# Side-chain replacements in a minibinder for a YbjN domain-containing protein

The target is a YbjN domain-containing protein from Corynebacterium.

Target sequence: MTSATSNLSIDRVIALFDKEGWKYEKAPLGPALRTGFSGIGLEINMIEPNLNVLTTVAVDSVKAEQFNEVLGWVERYNIEKAYPTVTAVKDEQRGITALAVTYSLPGYWERSDQQFSDEIKTGIQGVVVAAREFLEAFAPGVVDQLGK

Starting binder sequence: MTVEEAKEKIRQFPKNDVDLVESLLANLDEARKEGDHERTLSTMAQLFFFLMGHGIRFEVVNEYLNQL

Structure prediction before any mutation:
Amino acid sequence: MTSATSNLSIDRVIALFDKEGWKYEKAPLGPALRTGFSGIGLEINMIEPNLNVLTTVAVDSVKAEQFNEVLGWVERYNIEKAYPTVTAVKDEQRGITALAVTYSLPGYWERSDQQFSDEIKTGIQGVVVAAREFLEAFAPGVVDQLGK
Amino acid sequence: MTVEEAKEKIRQFPKNDVDLVESLLANLDEARKEGDHERTLSTMAQLFFFLMGHGIRFEVVNEYLNQL
């Protein structure tokens, strides 16, 4: 045993973000924070026992009528990628189809600080990549505006 | 499974899970009334993943959340 370990927590995410110099805000609900990478906003929250990295990707040009087309993309993504998990969310009031993306760390065992850092960074990267790939497929003008 | 069957299944979740679902549903209602689109979709996504994790099919969850 060469490293101390501890449980997952939002306080550890905050410590990681402070160490890295990454900006964040407290989310409106629960032990959670909001942040963004590569133009993709995301939330990191703790729903015991799991720590979750979550985003929703919504643009007005992806309409509710496209729900089945987005589902087809979602099914292929989940088959082809080991993570993150994606799904389609229809918002009938807004008339759109959004992508929801999650990466969940199971909280049944402790992590060293290095393991925690690696898993959080991997989760963030996976969620951002999935979100940007969705935008490339369904709203490419939007991804051009997010920068490179 | 119907939305009514899903609602009955949710009532049978462990107490902490029922409390979480009720809290998220209240937040969804509030976000919709305020026109807070980002919070609406974030809350729907959290409900979606949580309910699917309990075995409710994604089609039923989408129908349920859009009826509210």

Every structure and binding outcome here comes from computation, and none from measurement.

## Trial 1: R39→S

Binder R39, in helix 3, has no lasting contact with the target. Does shortening it to serine make the design a weaker predicted binder?

Result: No, a stronger one is predicted. S39 hydrogen-bonds to target R34, and binder S42 gains a hydrogen bond to target E43. A small hydroxyl probably suits the neighbourhood of R34 better than a second positive charge. R39→S is carried forward.

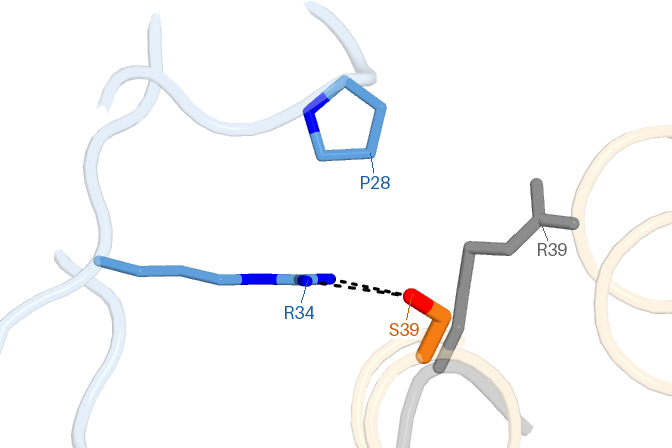
R39→S near target P28 and R34, with the old side chain gray, the new one orange and target residues blue. Dashes in these pictures mark polar contacts in a single prediction; only those that persist from model to model count as bonds in the text.

## Trial 2: L24→M

Binder L24, in helix 2, makes no consistent target contact. With methionine there, does the design gain or lose predicted affinity?

Result: Neither; computed affinity is about that of the best design so far, and L24 stays. M24 also finds no steady partner. Binder N62 and N66 lose hydrogen bonds to the target backbone, so the contacts do not readily explain the tie.

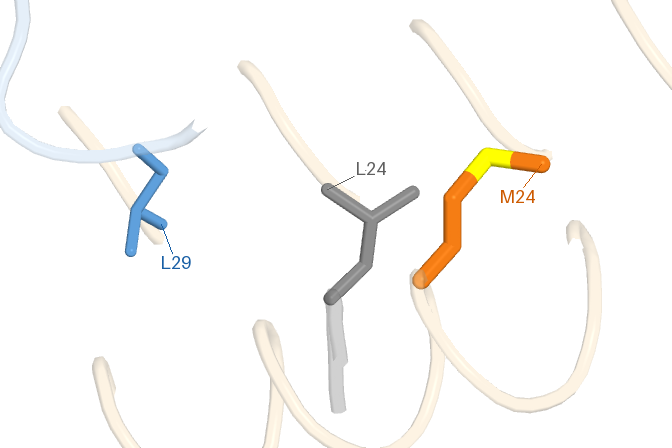
L24→M, shown with target L29.

## Trial 3: R32→H + F49→A

Binder R32, in helix 2, only grazes target Q93, while F49, in helix 3, lies against target strand residues L54, T87, A100, V101 and T102. Would histidine at 32 and alanine at 49 strengthen the modelled grip?

Result: No, the predicted grip is far weaker, and the binder cannot be placed with confidence. Losing the broad phenyl ring is the likelier cause, though the two replacements are not tested apart. Neither is kept.

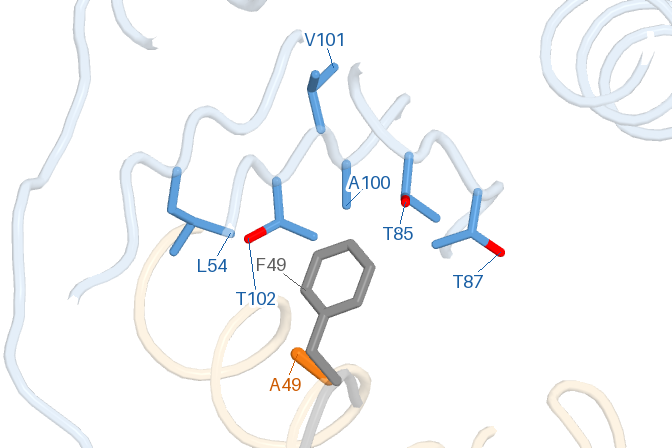
F49→A, laid onto the earlier design's pose, among target L54, T85, T87, A100, V101 and T102.

## Trial 4: F48→I

Binder F48, in helix 3, rests on target T87. Is the isoleucine version predicted to be a better binder than the best design so far?

Result: Yes, it is the better predicted binder by a wide margin. I48 keeps target T87 and also reaches V89, so a compact, branched side chain seems to fit this strand better than a ring. The gain comes even though binder E59 now sits near the like-charged target E75. F48→I is carried forward.

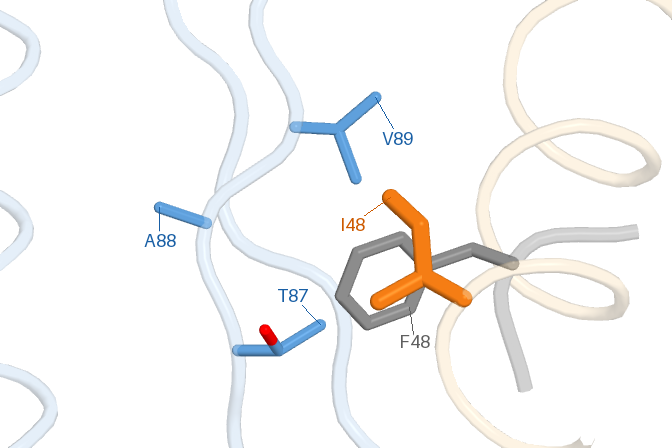
F48→I beside target T87, A88 and V89.

## Trial 5: A45→F + F49→H

In binder helix 3, A45 lightly brushes target L54, T56, V89 and A100, and F49 covers target L54, T85 to T87 and A100 to T102. Does phenylalanine at 45 with histidine at 49 improve predicted binding, or is it a liability?

Result: The pair is a severe predicted liability, leaves no reliable pose and is dropped. F45 may crowd a tight space, and H49 may be too polar for its patch; either or both could be responsible.

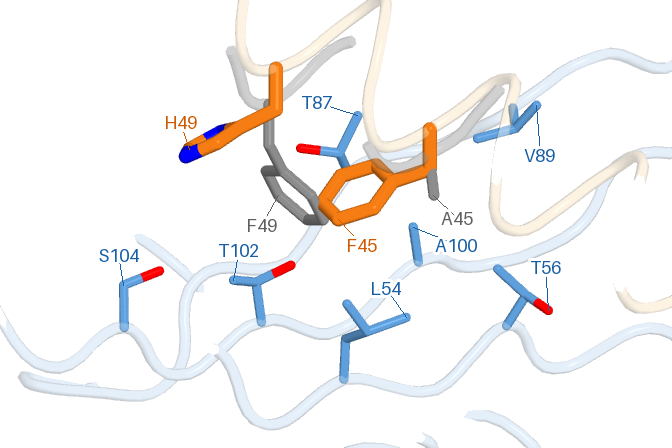
A45→F + F49→H with target L54, T56, T87, V89, A100, T102 and S104.

## Trial 6: N66→M

Binder N66, in helix 4, hydrogen-bonds to the backbone of target K90 and E92 and leans on E92. Does methionine here weaken predicted binding?

Result: Yes, modelled binding is weaker, so N66 stays. M66 only skims those residues, and the likely cost is that it has no side-chain amide to bond with their backbone. Binder F50 gains contact with target I47, but binder I48, F58 and E59 part from target V89, V74 and L71, respectively.

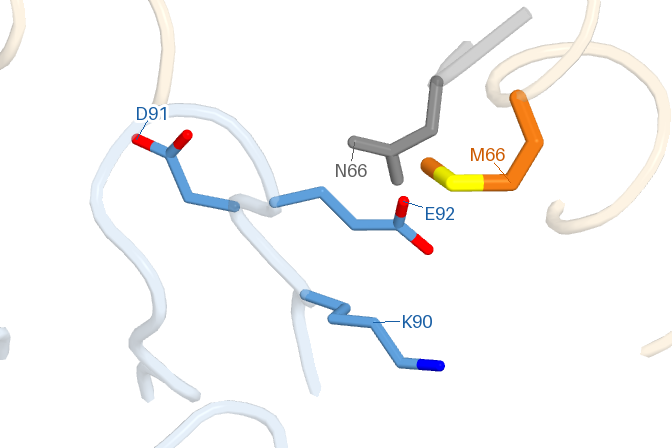
N66→M next to target K90, D91 and E92.

## Trial 7: M44→S

Binder M44, in helix 3, sits against target V89. Does a serine variant gain or lose predicted affinity?

Result: It loses a great deal of computed affinity and is set aside. S44 hardly reaches V89. Binder L41 and F50 pick up contacts, but binder S42, Q46 and I48 lose theirs with target E43, I47 and V89, respectively. Serine is probably too short and polar to cover the valine.

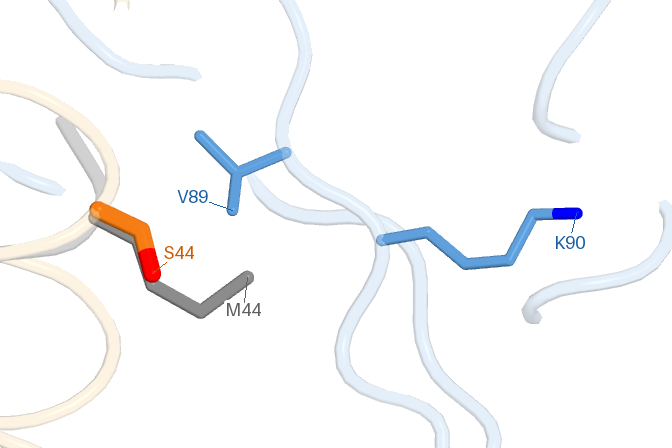
M44→S by target V89 and K90.

## Trial 8: Q46→M

Binder Q46, in helix 3, touches target I47. Would methionine tighten the predicted grip?

Result: No, modelled binding stays roughly where it was, and Q46 remains. M46 meets the same target I47, which suggests that these side chains of similar length do much the same job.

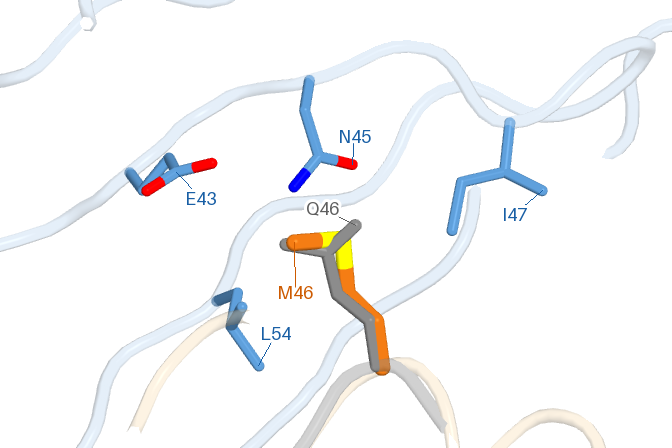
Q46→M facing target E43, N45, I47 and L54.

## Trial 9: L41→F

Binder L41, in helix 3, nestles against target T56 and A98. Is the phenylalanine version expected to bind better than the best design so far?

Result: No, it is a far poorer predicted binder, and L41 stays. F41 keeps both partners and adds target A58, V89, D91 and R94, but binder F58 and E59 lose target V74 and L71. The larger ring may shift the binder at the expense of helix 4: more contacts at one position need not mean a better overall fit.

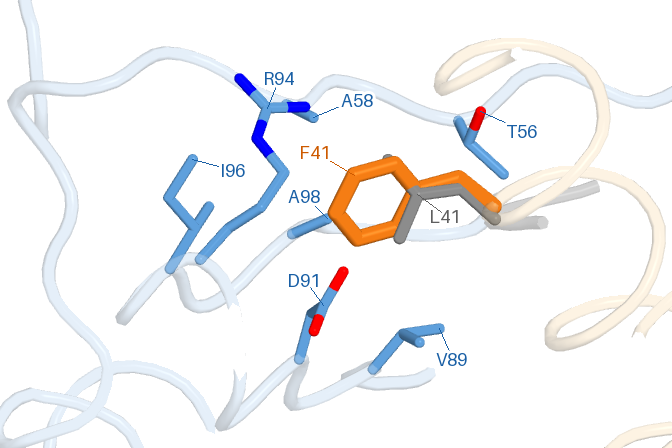
L41→F amid target T56, A58, V89, D91, R94, I96 and A98.

## Trial 10: E38→R + S42→P

In binder helix 3, E38 lies along target R34 and forms a salt bridge with it, while S42 hydrogen-bonds to target E43. Do arginine at 38 and proline at 42 improve modelled binding, or are they a liability?

Result: They are a predicted liability and are not kept. R38 forms a salt bridge with target E25 and a backbone hydrogen bond to target R34, but brings its positive charge close to that arginine. P42 loses the bond to E43. Repulsion and a proline-strained helix are both plausible causes.

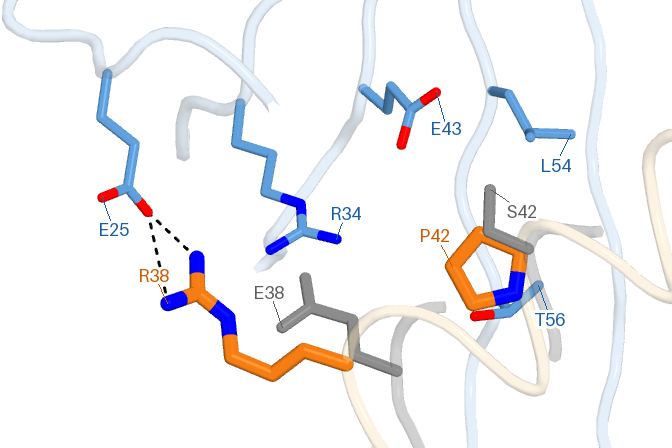
E38→R + S42→P with target E25, R34, E43, L54 and T56.

## Trial 11: E38→D

Aspartate keeps the charge of binder E38, the salt-bridge partner of target R34, on a shorter side chain. Does it make a weaker predicted binder?

Result: No, computed binding is essentially unchanged, and E38 stays. D38 holds no steady target contact, so the salt bridge appears to contribute little, perhaps because water competes for both charges.

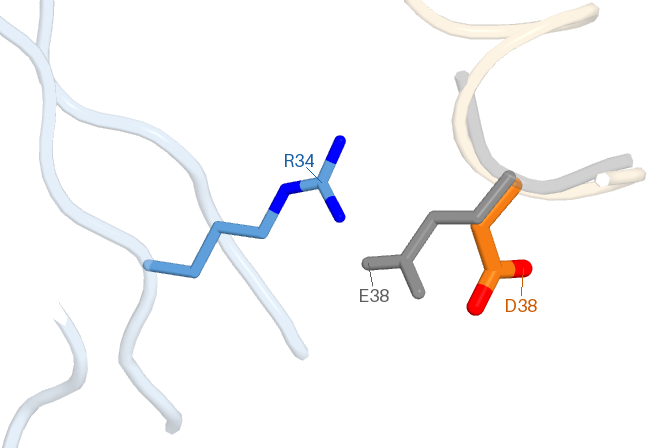
E38→D beside target R34.

## Trial 12: Q46→K + F58→S

Binder Q46, in helix 3, contacts target I47, and binder F58, in helix 4, rests on target F67, L71 and V74. With lysine at 46 and serine at 58, is predicted affinity gained or lost?

Result: The design gains predicted affinity, and both replacements are carried forward. K46 forms a salt bridge with target E43 and lies along target I47 and L54, while S58 only brushes target L71 and T87. The lysine's charge pairing and packing may outweigh the lost ring, but neither replacement is tested alone.

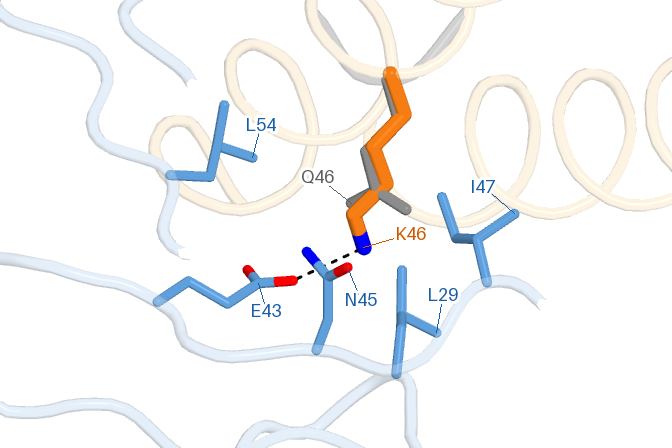
Q46→K with target L29, E43, N45, I47 and L54.

## Trial 13: N62→K

Binder N62, in helix 4, touches target F67 and hydrogen-bonds to the backbone of target A88 and K90. Would lysine strengthen the modelled grip?

Result: No, it greatly weakens the predicted grip, so N62 stays. K62 bonds to target T87 and the A88 backbone but gives up K90 and F67. Binder E38 and S39 also lose their bonds to target R34, and binder I48 leaves target T87. An amide both donates and accepts hydrogen bonds, which probably suits this strand better than lysine, a donor only.

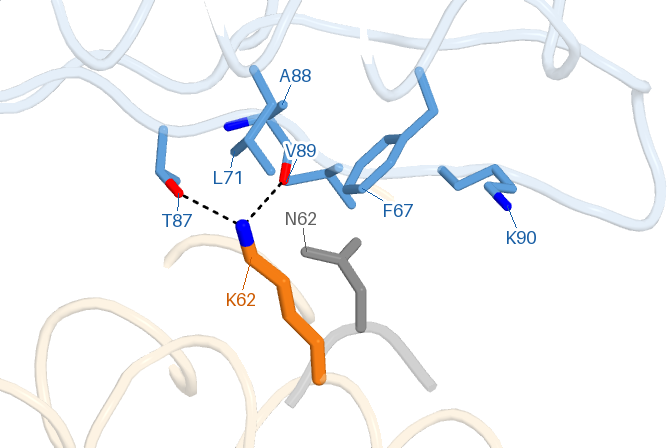
N62→K near target F67, L71, T87, A88, V89 and K90.

## Trial 14: V60→E + N66→K

In binder helix 4, V60 has no regular target partner, whereas N66 bonds to the backbone of target K90 and E92. Is the version with glutamate at 60 and lysine at 66 a better predicted binder?

Result: No, it is predicted to be poorer and is dropped. E60 finds no partner either, and K66 trades the backbone bonds for a salt bridge with target E92. Losing those bonds is a likely cause, as with N66→M, though V60→E may contribute.

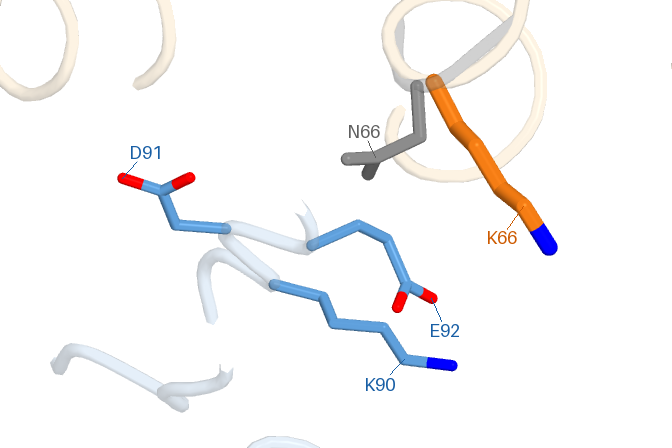
N66→K alongside target K90, D91 and E92.

## Trial 15: I48→Y

Binder I48, in helix 3, spans target T87 and V89. Does tyrosine improve computed binding, or is it a liability?

Result: It is a large predicted liability, and I48 stays. Y48 touches the same residues, and binder M52 and N62 gain contact with target T87 and K90, but N62 loses its hydrogen bond to the target A88 backbone. Both rings tried here fare much worse than isoleucine, suggesting that their bulk disturbs the fit along the strand.

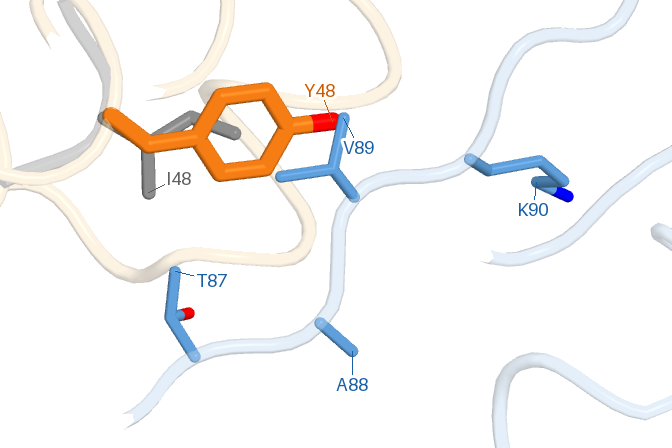
I48→Y against target T87, A88, V89 and K90.

## Trial 16: L41→D + M44→D

In binder helix 3, L41 covers target T56 and A98, and M44 covers target V89. Does aspartate at both positions weaken predicted binding?

Result: Yes, modelled binding is far weaker, with no trustworthy pose, and the pair is discarded. Pressing charges onto this largely nonpolar surface would probably strip them of water with little in return. The share of each replacement is unknown.

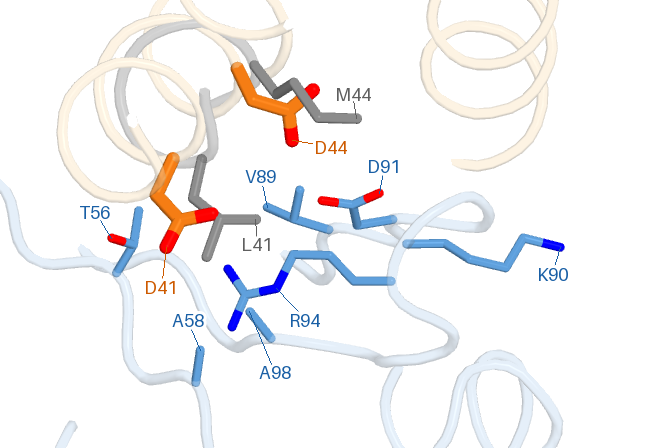
L41→D + M44→D, laid onto the earlier design's pose, with target T56, A58, V89, K90, D91, R94 and A98.

## Trial 17: E38→Q + N62→E

Binder E38, in helix 3, pairs with target R34, and N62, in helix 4, meets target F67 and the A88 and K90 backbone. With glutamine at 38 and glutamate at 62, does modelled affinity rise or fall?

Result: Predicted affinity falls, and neither is kept. Q38 touches R34 without a salt bridge. E62 contacts target F67 and V89 and keeps the K90 bond but loses the one to A88. Since E38→D gives up the salt bridge harmlessly, suspicion falls on N62→E, although it is not isolated.

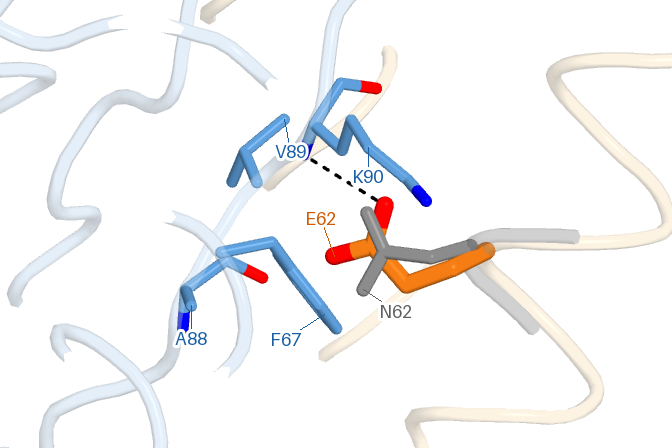
N62→E with target F67, A88, V89 and K90.

## Trial 18: H37→L

Binder H37, in helix 3, leans on R94 in a target loop. Would leucine strengthen the predicted grip?

Result: No, computed binding stays about level, and H37 remains. L37 rests on the same arginine, so this contact seems to need neither a ring nor polar atoms.

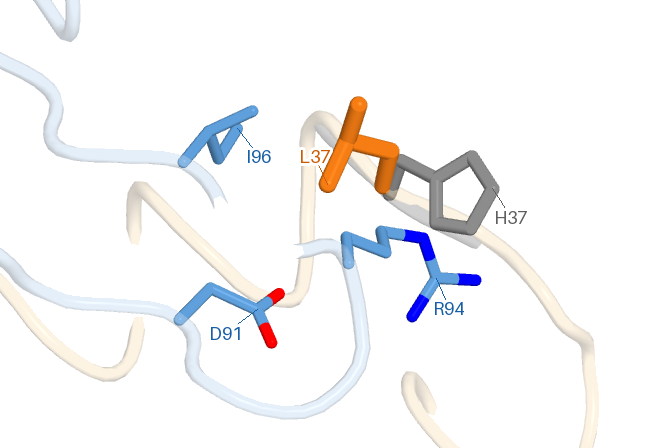
H37→L near target D91, R94 and I96.

## Trial 19: H37→F

Phenylalanine puts a larger, nonpolar ring where binder H37 meets target R94. Is this version expected to bind better than the best design so far?

Result: No, the two are on par in predicted binding, and H37 is retained. F37 also lies against R94, suggesting that several kinds of side chain serve equally well here.

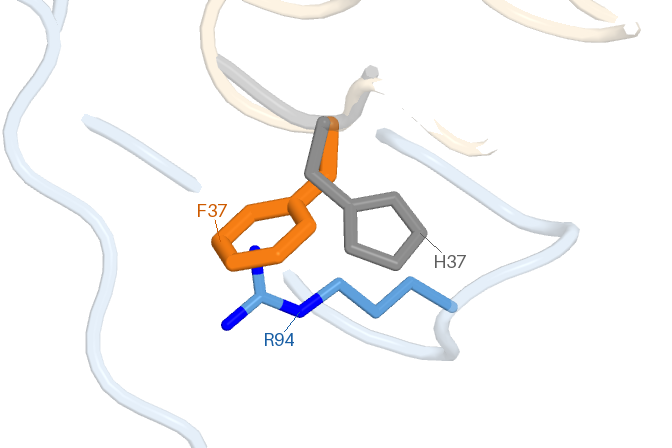
H37→F beside target R94.

## The best design overall: R39→S + Q46→K + F48→I + F58→S

The design from trial 12 ranks highest. It is predicted to bind far better than the start, and its interface is modelled with confidence.

Final binder sequence: MTVEEAKEKIRQFPKNDVDLVESLLANLDEARKEGDHESTLSTMAKLIFFLMGHGIRSEVVNEYLNQL

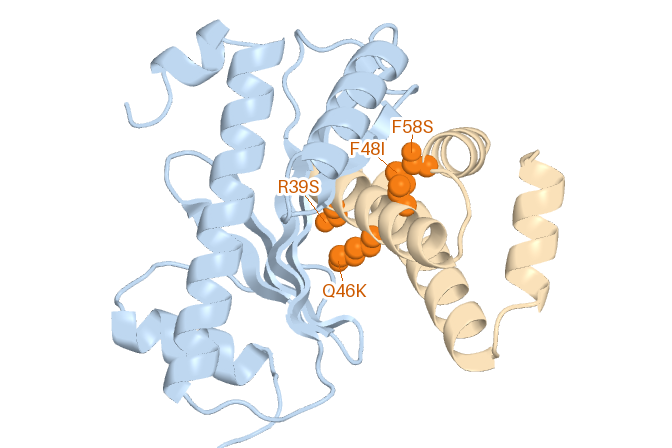
The whole final complex, with the target pale blue, the binder pale orange and the side chains that differ from the start as orange spheres.

## What does this target want from a binder?

The predictions favor well-sized nonpolar side chains where binder helix 3 crosses the target's strands: L41 on target T56 and A98, M44 on target V89, I48 on target T87 and V89, and F49 on the patch around target L54 and A100. In binder helix 4, they favor the amides of N62 and N66, which hydrogen-bond to the target backbone at A88, K90 and E92.

Around this core, they favor serine over arginine at binder 39, beside target R34, and lysine at binder 46, facing target E43, though that lysine is seen only together with binder S58. Binder positions 24 and 37 tolerate the replacements tried, and the salt bridge from binder E38 appears dispensable.

In the binder, the predictions argue against aromatic rings at 41 or 48, a small polar residue at 44, and giving up either asparagine. On the less certain evidence of paired replacements, they also discourage aspartates at 41 and 44, bulk at 45, a small or polar residue at 49, and arginine at 38 with proline at 42.